# Antibody variants against an HMG box protein from Rhizophagus irregularis

A glutamate stands out on the HMG box domain-containing protein of Rhizophagus irregularis: it sits near the end of a helix, with a leucine before it and two phenylalanines and three prolines after it. This review follows variants of an antibody Fv against that target. Every structure and outcome here is computed, and none has been tested in the laboratory.

Target sequence: MQEIIEANRRTLRENIDQNRLEFFPPPTLDPVITLDRLSYVNRRHPRNKSVTGFGILRYYVSLQGQIINCDEAVVGRVATEVWKSATAAEKRDYTNLSNQVKALIASQNRS

Starting Fv: VH: QVQLVQSGAEVKKPGASVKVSCKAFGYTSDEYEIHWVRQAPGQGLEWVGWIDMSYDITNYAQKFQGRVTMTRDTSISTAYMELSRLRSDDTAVYYCARKLVVRVDFEIWGQGTMVTVSS VL: DIQMTQSPSSVSASVGDRVTIACRASESIREALNWYQQRPGKAPQLLIYAASKLASGVPSRFSGSGSGTDFTLTINSLQPEDFATYYCQQHLGSSSTFGGGTKLEIK

Modelled complex:
């Protein structure tokens, strides 16, 4: 079991590193599309519903994890590793997007 | 193997509507978009829009806003593109293509559906 | 929408020649640029993704370069099967846009 988890972690991390341009910048910069995707994930995984740059990255890492059948624990570890190794500019794309999503949520709540 | 199969050729008159289907075979539970791309005879590729197969999200090229509707039936893994108020310059082959949400390319394409609009 | 301008619209070349095709975006798309090959009567096939990465099974005589707004596809030592139409595609935002295409014809 531990050998499978570590193999899956290594495989997921390598897939992301080899395809870095598919994750940086995010697959979309549209905050409406991003909010809609996060809303579906939060209904399926309610404990991960905060809107942060890391949260958006974790969502996209989870989609890659689904392709290779990684569980949530592996997804969480890899997302943390990728975020820690990301440049300031790479993080800024995600944090700017998360701020736009937050502004959209605030706008919808005031209506 | 993942495969996209489209509905057959259509002949329509100006002012009518057409609805083209794109059925996915051989899929696992991946999140993906179905993009629609058309090509008039002797012309280049023109992106029409996309639909998310997992969520109720669409995005259309500005040129097609108000005339195109994309829908899906997840129970049969099928996407649809409906184009209304047809005119002769809508004559084209309409392709569907899959894009995984975390991929940047159209790896898998349907065979195309010829739509002919003639008076 | 981001506009993609592709040039030239056609090229006449011989087997063994080197051909370069250009694609320009109306605003920076970073490296979010794909290249497709289309043979007559067929759906397009992916050649290059992320501006410079070869798709699986694509011969090394194909190469892509560029970033920002200016991109090129280069075909070294043309083969008979390379006579086709080539398209660039941007995918940075939620929308996608194709270039107008470049038809590569035998001389």

Each step mutates the incumbent, the best design so far, and is compared with it. Antibody residues are marked VH or VL, and unmarked residues belong to the target. Numbering runs sequentially along each chain and follows no antibody scheme. The starting Fv has no reliably modelled position on the target.

## 1. VL Arg30→Tyr

VL Arg30→Tyr ranks lower than the starting Fv. It trades a flexible positive side chain in CDR-L1 for a neutral aromatic ring. Neither design is placed reliably, so contacts cannot explain the drop.

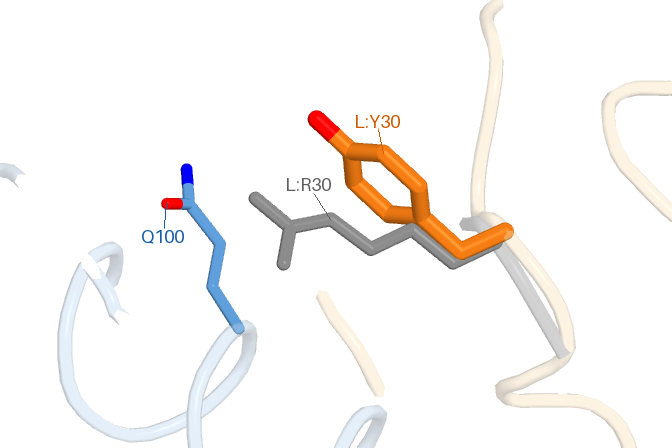
VL Arg30→Tyr near target Gln100, with the old binder laid onto the new pose, the old side chain in gray, the new one in orange and the target in blue. The close-ups each come from a single predicted structure, whose polar contacts are dashed; the description keeps to bonds found in a majority of the models.

## 2. VH Arg103→Ser / VL Ser95→Thr

The pair VH Arg103→Ser / VL Ser95→Thr ranks lower. CDR-H3 loses a long, charged side chain while CDR-L3 gains a methyl group. The docking remains uncertain, and the two effects cannot be separated.

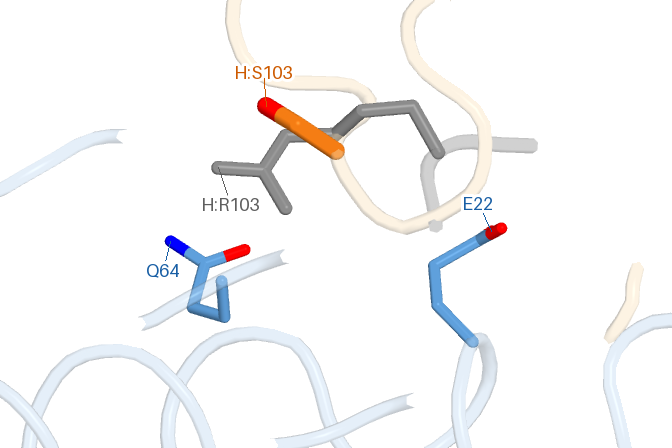
VH Arg103→Ser with target Glu22 and Gln64.

## 3. VH Arg103→Phe

With VH Arg103→Phe, the design again ranks lower. Phenylalanine keeps bulk in CDR-H3 but gives up charge and side-chain hydrogen bonding. Size alone may therefore be insufficient here, although no dependable structure supports that inference.

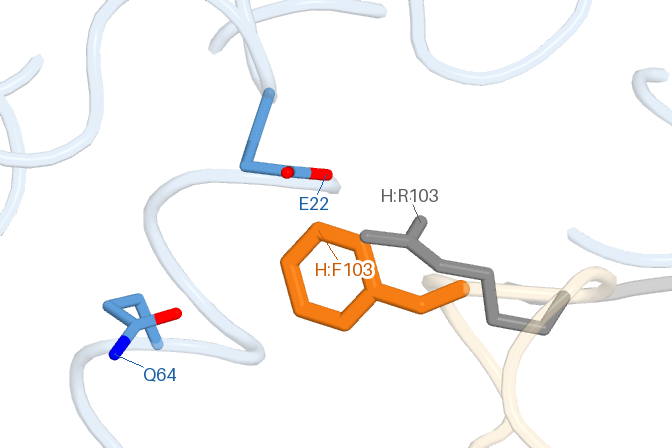
VH Arg103→Phe with target Glu22 and Gln64, the old binder laid onto the new pose.

## 4. VH Trp50→Met

VH Trp50→Met ranks below the incumbent. A broad, rigid ring in CDR-H2 becomes a slimmer, flexible chain that is still hydrophobic. Neither complex is certain enough to show what this costs at the interface.

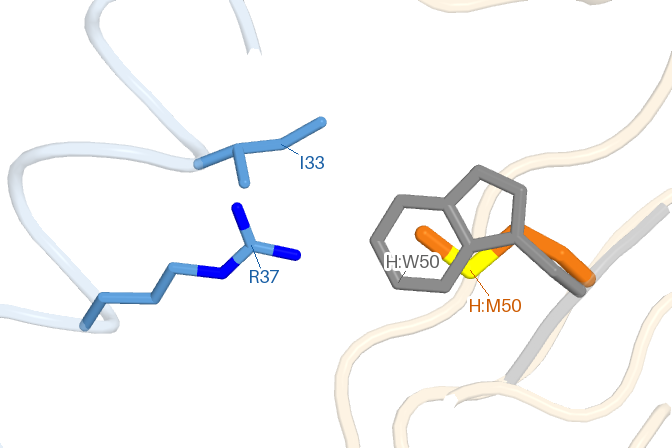
VH Trp50→Met with target Ile33 and Arg37.

## 5. VH Arg103→Leu / VH Val104→Arg

Combining VH Arg103→Leu / VH Val104→Arg gives a lower rank. CDR-H3 keeps its net charge, but the arginine moves one place along and an aliphatic residue takes its former position. Neither arrangement yields trustworthy contacts.

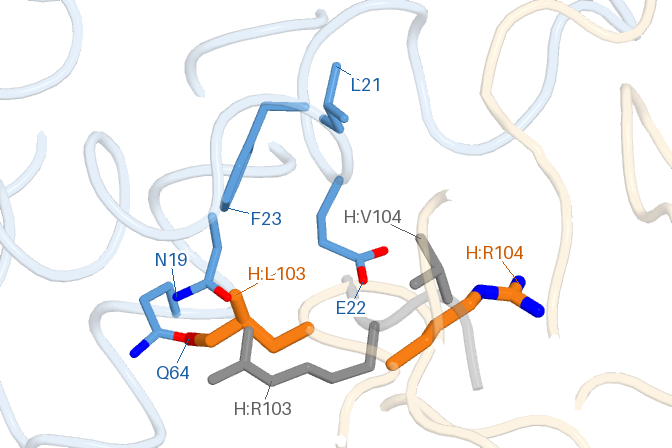
VH Arg103→Leu / VH Val104→Arg with target Asn19, Leu21, Glu22, Phe23 and Gln64.

## 6. VH Tyr55→Val / VH Ile57→Glu

VH Tyr55→Val / VH Ile57→Glu also ranks lower. CDR-H2 loses an aromatic ring and exchanges a hydrophobic side chain for an acid. The smaller nonpolar surface could matter, but the placement is unresolved and neither mutation is tested alone.

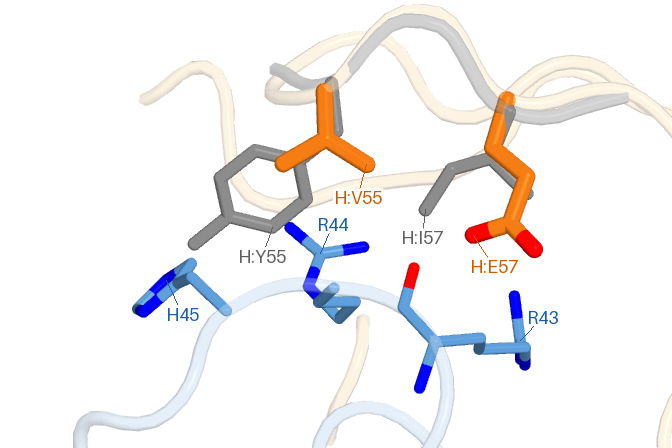
VH Tyr55→Val / VH Ile57→Glu with target Arg43, Arg44 and His45, the old binder laid onto the new pose.

## 7. VH Glu33→Gln / VH Asp56→Tyr

The variant carrying VH Glu33→Gln / VH Asp56→Tyr ranks lower. An acid in CDR-H1 becomes an amide of similar size, and another in CDR-H2 becomes a large ring. With both changed together and no settled complex, neither can be singled out.

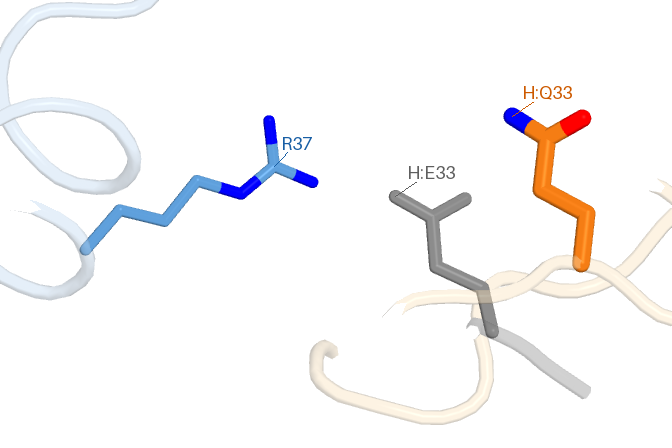
VH Glu33→Gln with target Arg37.

## 8. VH Tyr55→Phe / VL Lys53→His

Together, VH Tyr55→Phe / VL Lys53→His lower the rank. The first removes a hydroxyl from CDR-H2, and the second replaces a positive charge in CDR-L2 with a mostly neutral ring. The models are too uncertain to supply a reason.

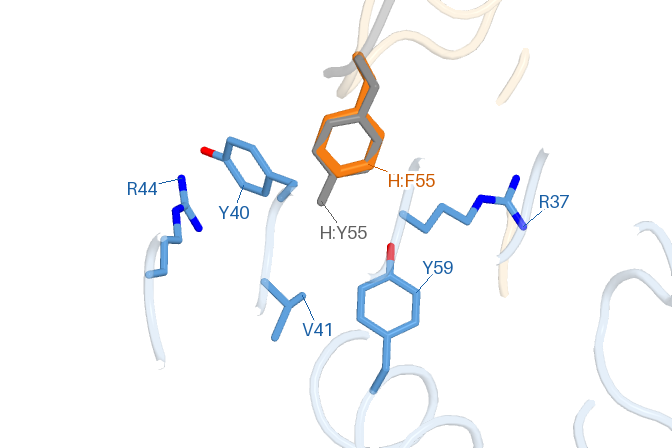
VH Tyr55→Phe with target Arg37, Tyr40, Val41, Arg44 and Tyr59.

## 9. VH Val101→Ser

VH Val101→Ser ranks lower. Serine makes this CDR-H3 position smaller and more polar. That hints at a preference for a hydrophobic side chain, though no partner can be assigned in either design.

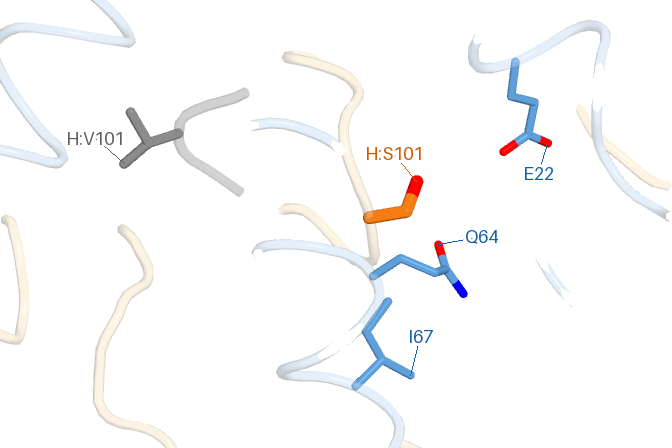
VH Val101→Ser with target Glu22, Gln64 and Ile67, the old binder laid onto the new pose.

## 10. VH Val102→Tyr

At the next CDR-H3 position, VH Val102→Tyr ranks lower too. A large ring with a polar tip may be harder to accommodate than compact valine, but without a firm placement this is conjecture.

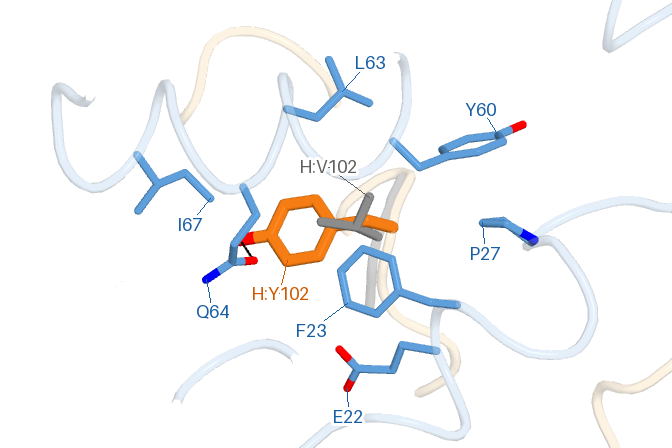
VH Val102→Tyr with target Glu22, Phe23, Pro27, Tyr60, Leu63, Gln64 and Ile67.

## 11. VH Asp56→Lys

Reversing a CDR-H2 charge with VH Asp56→Lys gives a lower rank. Lysine is also longer than aspartate, and no reliable contacts show which difference matters. The starting Fv remains the incumbent.

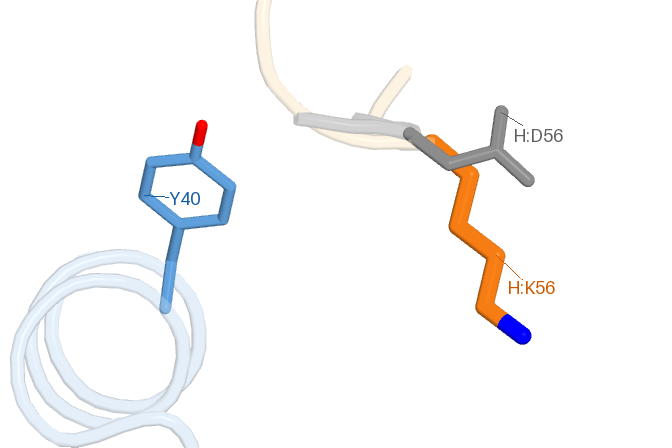
VH Asp56→Lys with target Tyr40.

## 12. VH Val104→Arg

VH Val104→Arg ranks far higher and is carried forward. The Fv now has a well-defined predicted position on the target. The new CDR-H3 arginine forms a salt bridge with Glu22 and hydrogen bonds to the backbone of Leu21 and Pro25, while its own backbone hydrogen bonds to Glu22.

Helix ends and proline-rich loops often leave backbone carbonyls without partners. Arginine can donate hydrogen bonds to these while pairing with a nearby acid, which valine's side chain cannot do, and this probably anchors the loop. The variant in step 5 differs from this one only by VH Arg103→Leu, so the benefit appears to depend on the neighboring residue as well.

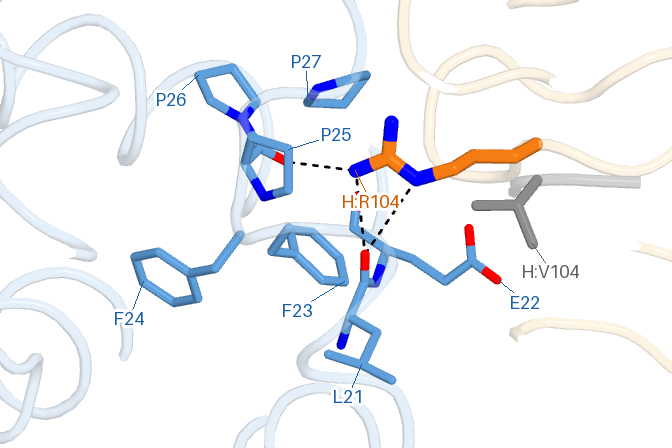
VH Val104→Arg with target Leu21, Glu22, Phe23, Phe24, Pro25, Pro26 and Pro27.

## 13. VH Asp105→Arg

With VH Asp105→Arg, the design ranks higher and becomes the incumbent. The old CDR-H3 aspartate lies close to Glu22, acid against acid, whereas arginine forms a salt bridge with it. Turning repulsion into attraction is the likely reason for the rise.

Other contacts shift too. VH Arg103 gains a hydrogen bond to Gln64, VH Arg104 settles against Leu21, and VL Leu92 meets Pro25, while VL Glu31 and VL Ala50 lose contact with Leu21.

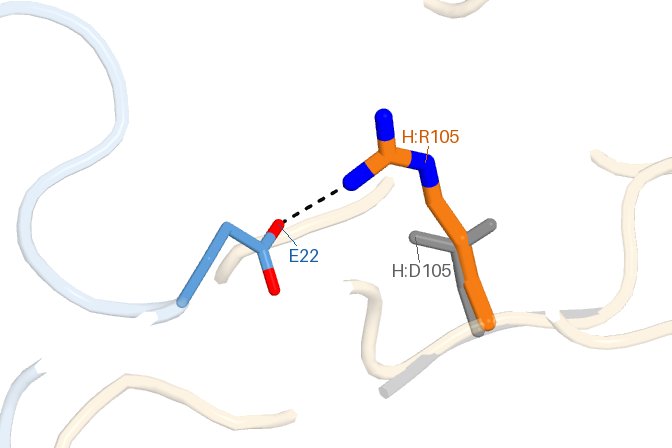
VH Asp105→Arg with target Glu22.

## 14. VH Asp56→Pro

VH Asp56→Pro ranks about level with the incumbent, which stays. Aspartate only grazes Tyr40, whereas the proline ring rests against it. VH Arg104 gains a hydrogen bond to the Glu22 backbone but loses its packing with Leu21, and VH Val101 parts from Tyr60. These gains and losses may cancel.

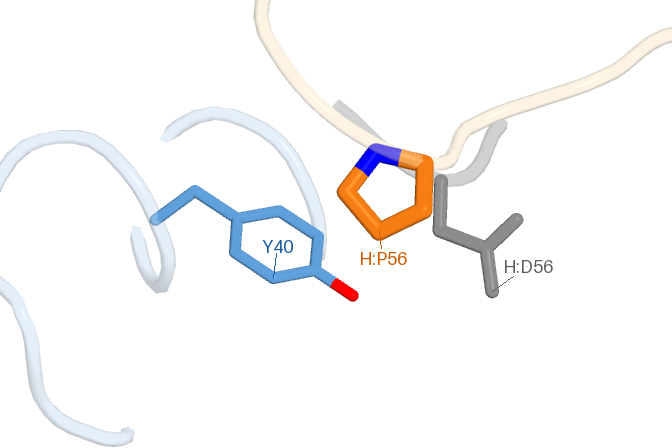
VH Asp56→Pro with target Tyr40.

## 15. VH Val101→Arg

VH Val101→Arg ranks far lower. Valine nestles among Arg37, Tyr60 and Leu63. Arginine still touches Arg37 and Leu63, but brings its positive charge close to that of Arg37. The salt bridge from VH Asp52 to Arg37 disappears, as do the hydrogen bond from VH Glu31 to Tyr59 and the contact between VH Ile57 and Tyr40.

New interactions elsewhere, including a salt bridge from VH Arg103 to Glu22, do not compensate. Repulsion and extra bulk probably disturb the patch around Arg37. Taken with the serine of step 9, this suggests that the position suits a compact hydrophobic residue.

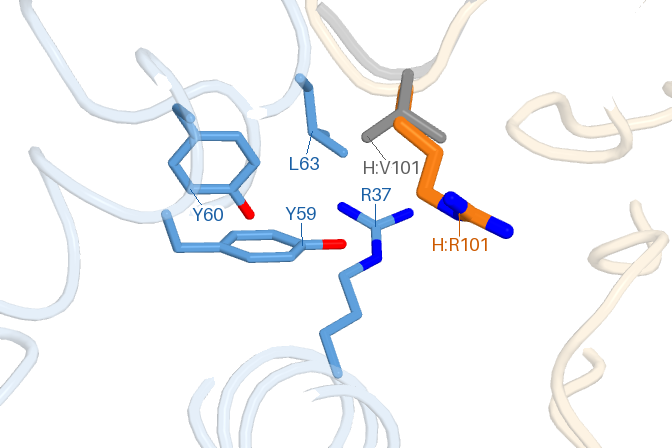
VH Val101→Arg with target Arg37, Tyr59, Tyr60 and Leu63.

## 16. VL Arg30→Leu

The rank is essentially unchanged by VL Arg30→Leu, and the mutation is not kept. Arginine lies against Pro25 and forms a salt bridge with Asp93. Leucine keeps the Pro25 contact and trades the bridge for packing with Leu21, apparently an even exchange.

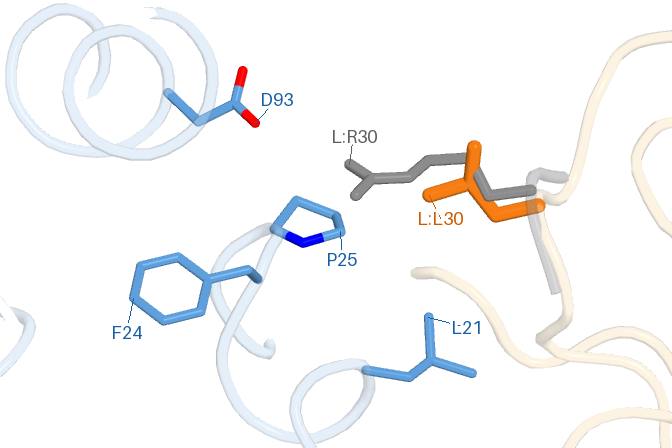
VL Arg30→Leu with target Leu21, Phe24, Pro25 and Asp93.

## 17. VL Gly93→Ala

VL Gly93→Ala ranks about the same, leaving the incumbent in place. The CDR-L3 glycine brushes Pro27, and alanine finds no consistent partner. Elsewhere, gains such as a salt bridge from VH Glu31 to Arg37 come with lost packing between VH Arg104 and Leu21 and between VL Leu92 and Pro25. The added methyl seems to offer no net advantage.

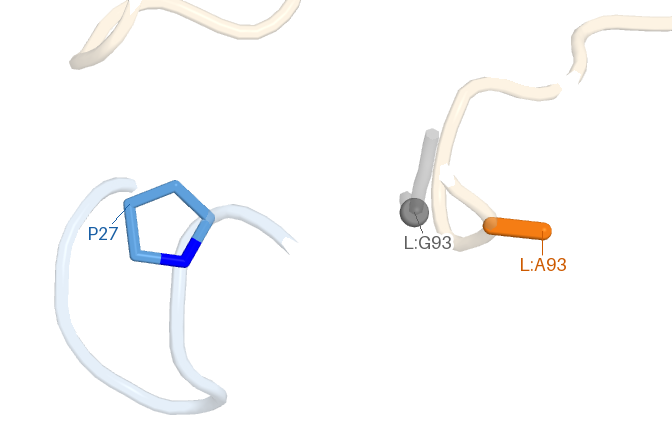
VL Gly93→Ala with target Pro27.

## 18. VH Asp30→Thr / VH Asp56→Pro

The pair VH Asp30→Thr / VH Asp56→Pro ranks higher, and both mutations are kept. In CDR-H1, threonine preserves the aspartate's contact with Ile67 and adds hydrogen bonds to Gln66 and the Leu63 backbone. In CDR-H2, proline again turns a glancing contact with Tyr40 into packing.

Elsewhere, VH Arg103 gains a salt bridge with Glu22, VH Arg104 hydrogen bonds to the Pro26 backbone, and VL Glu31 returns to Leu21. Packing is lost between VH Val101 and Tyr60, VH Arg104 and Leu21, and VL Leu92 and Pro25.

Because proline alone ranks level in step 14, threonine appears to make the difference, plausibly because its hydroxyl can donate a hydrogen bond where a carboxylate cannot. Whether it needs the proline is untested.

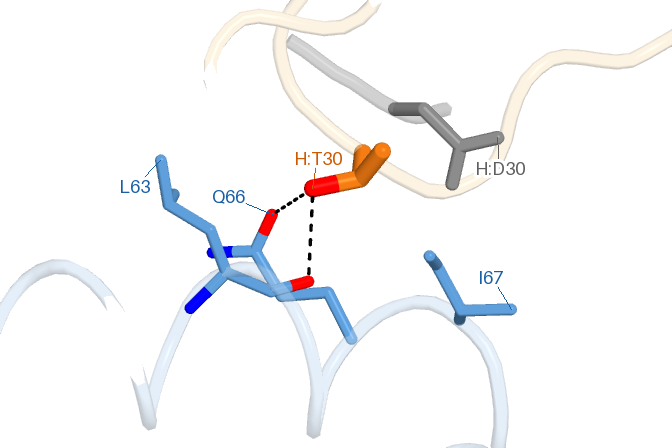
VH Asp30→Thr with target Leu63, Gln66 and Ile67.

## The highest-ranked design

The best design carries VH Asp30→Thr / VH Asp56→Pro / VH Val104→Arg / VH Asp105→Arg, with VL unchanged. It ranks far higher than the start, and its interface is predicted with confidence.

Final Fv: VH: QVQLVQSGAEVKKPGASVKVSCKAFGYTSTEYEIHWVRQAPGQGLEWVGWIDMSYPITNYAQKFQGRVTMTRDTSISTAYMELSRLRSDDTAVYYCARKLVVRRRFEIWGQGTMVTVSS VL: DIQMTQSPSSVSASVGDRVTIACRASESIREALNWYQQRPGKAPQLLIYAASKLASGVPSRFSGSGSGTDFTLTINSLQPEDFATYYCQQHLGSSSTFGGGTKLEIK

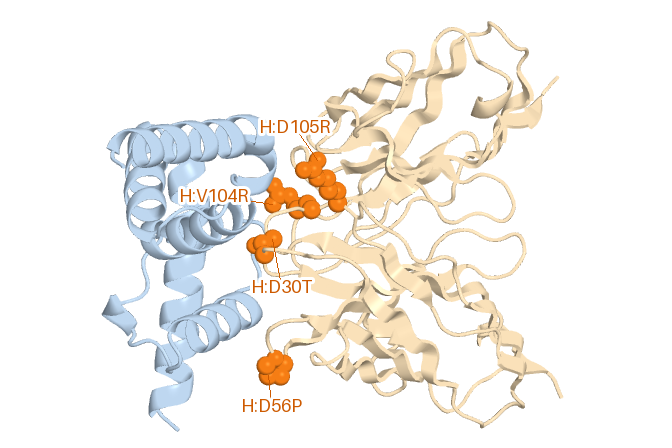
The whole final complex, with the target in pale blue, the binder in pale orange and the side chains that differ from the start as orange spheres.

## What this target wants from a binder

The predictions favor positive charge around Glu22, supplied by VH Arg103, VH Arg104 and VH Arg105. VH Arg104, which also reaches the backbone of Leu21, Pro25 and Pro26, brings the largest gain. An acid at VH position 105 is disfavored, and every variant that replaces VH Arg103 ranks lower.

Around Arg37, the favored design offers the opposite charge, through VH Glu33 and VH Asp52, together with compact hydrophobic residues. VH Val101 lies against Arg37 and Leu63, and VH Val102 against Phe23, Tyr60 and Leu63. The rankings argue against serine and especially arginine at VH position 101, and against tyrosine at VH position 102.

CDR-H2 adds nonpolar surface, with VH Trp50 on Ile33 and VH Tyr55, VH Pro56 and VH Ile57 around Tyr40. Tryptophan is preferred to methionine, while VH positions 55 and 57 are tested only in paired mutations. In CDR-H1, the models favor a small hydroxyl side chain at VH position 30, within reach of Leu63 and Gln66.

VL covers Leu21 and Pro25 and appears more tolerant. Arginine and leucine rank alike at VL position 30, although tyrosine ranks lower in the starting Fv. Overall, the predictions favor matching charge locally: arginines toward Glu22, acids toward Arg37, and small hydrophobic side chains between them.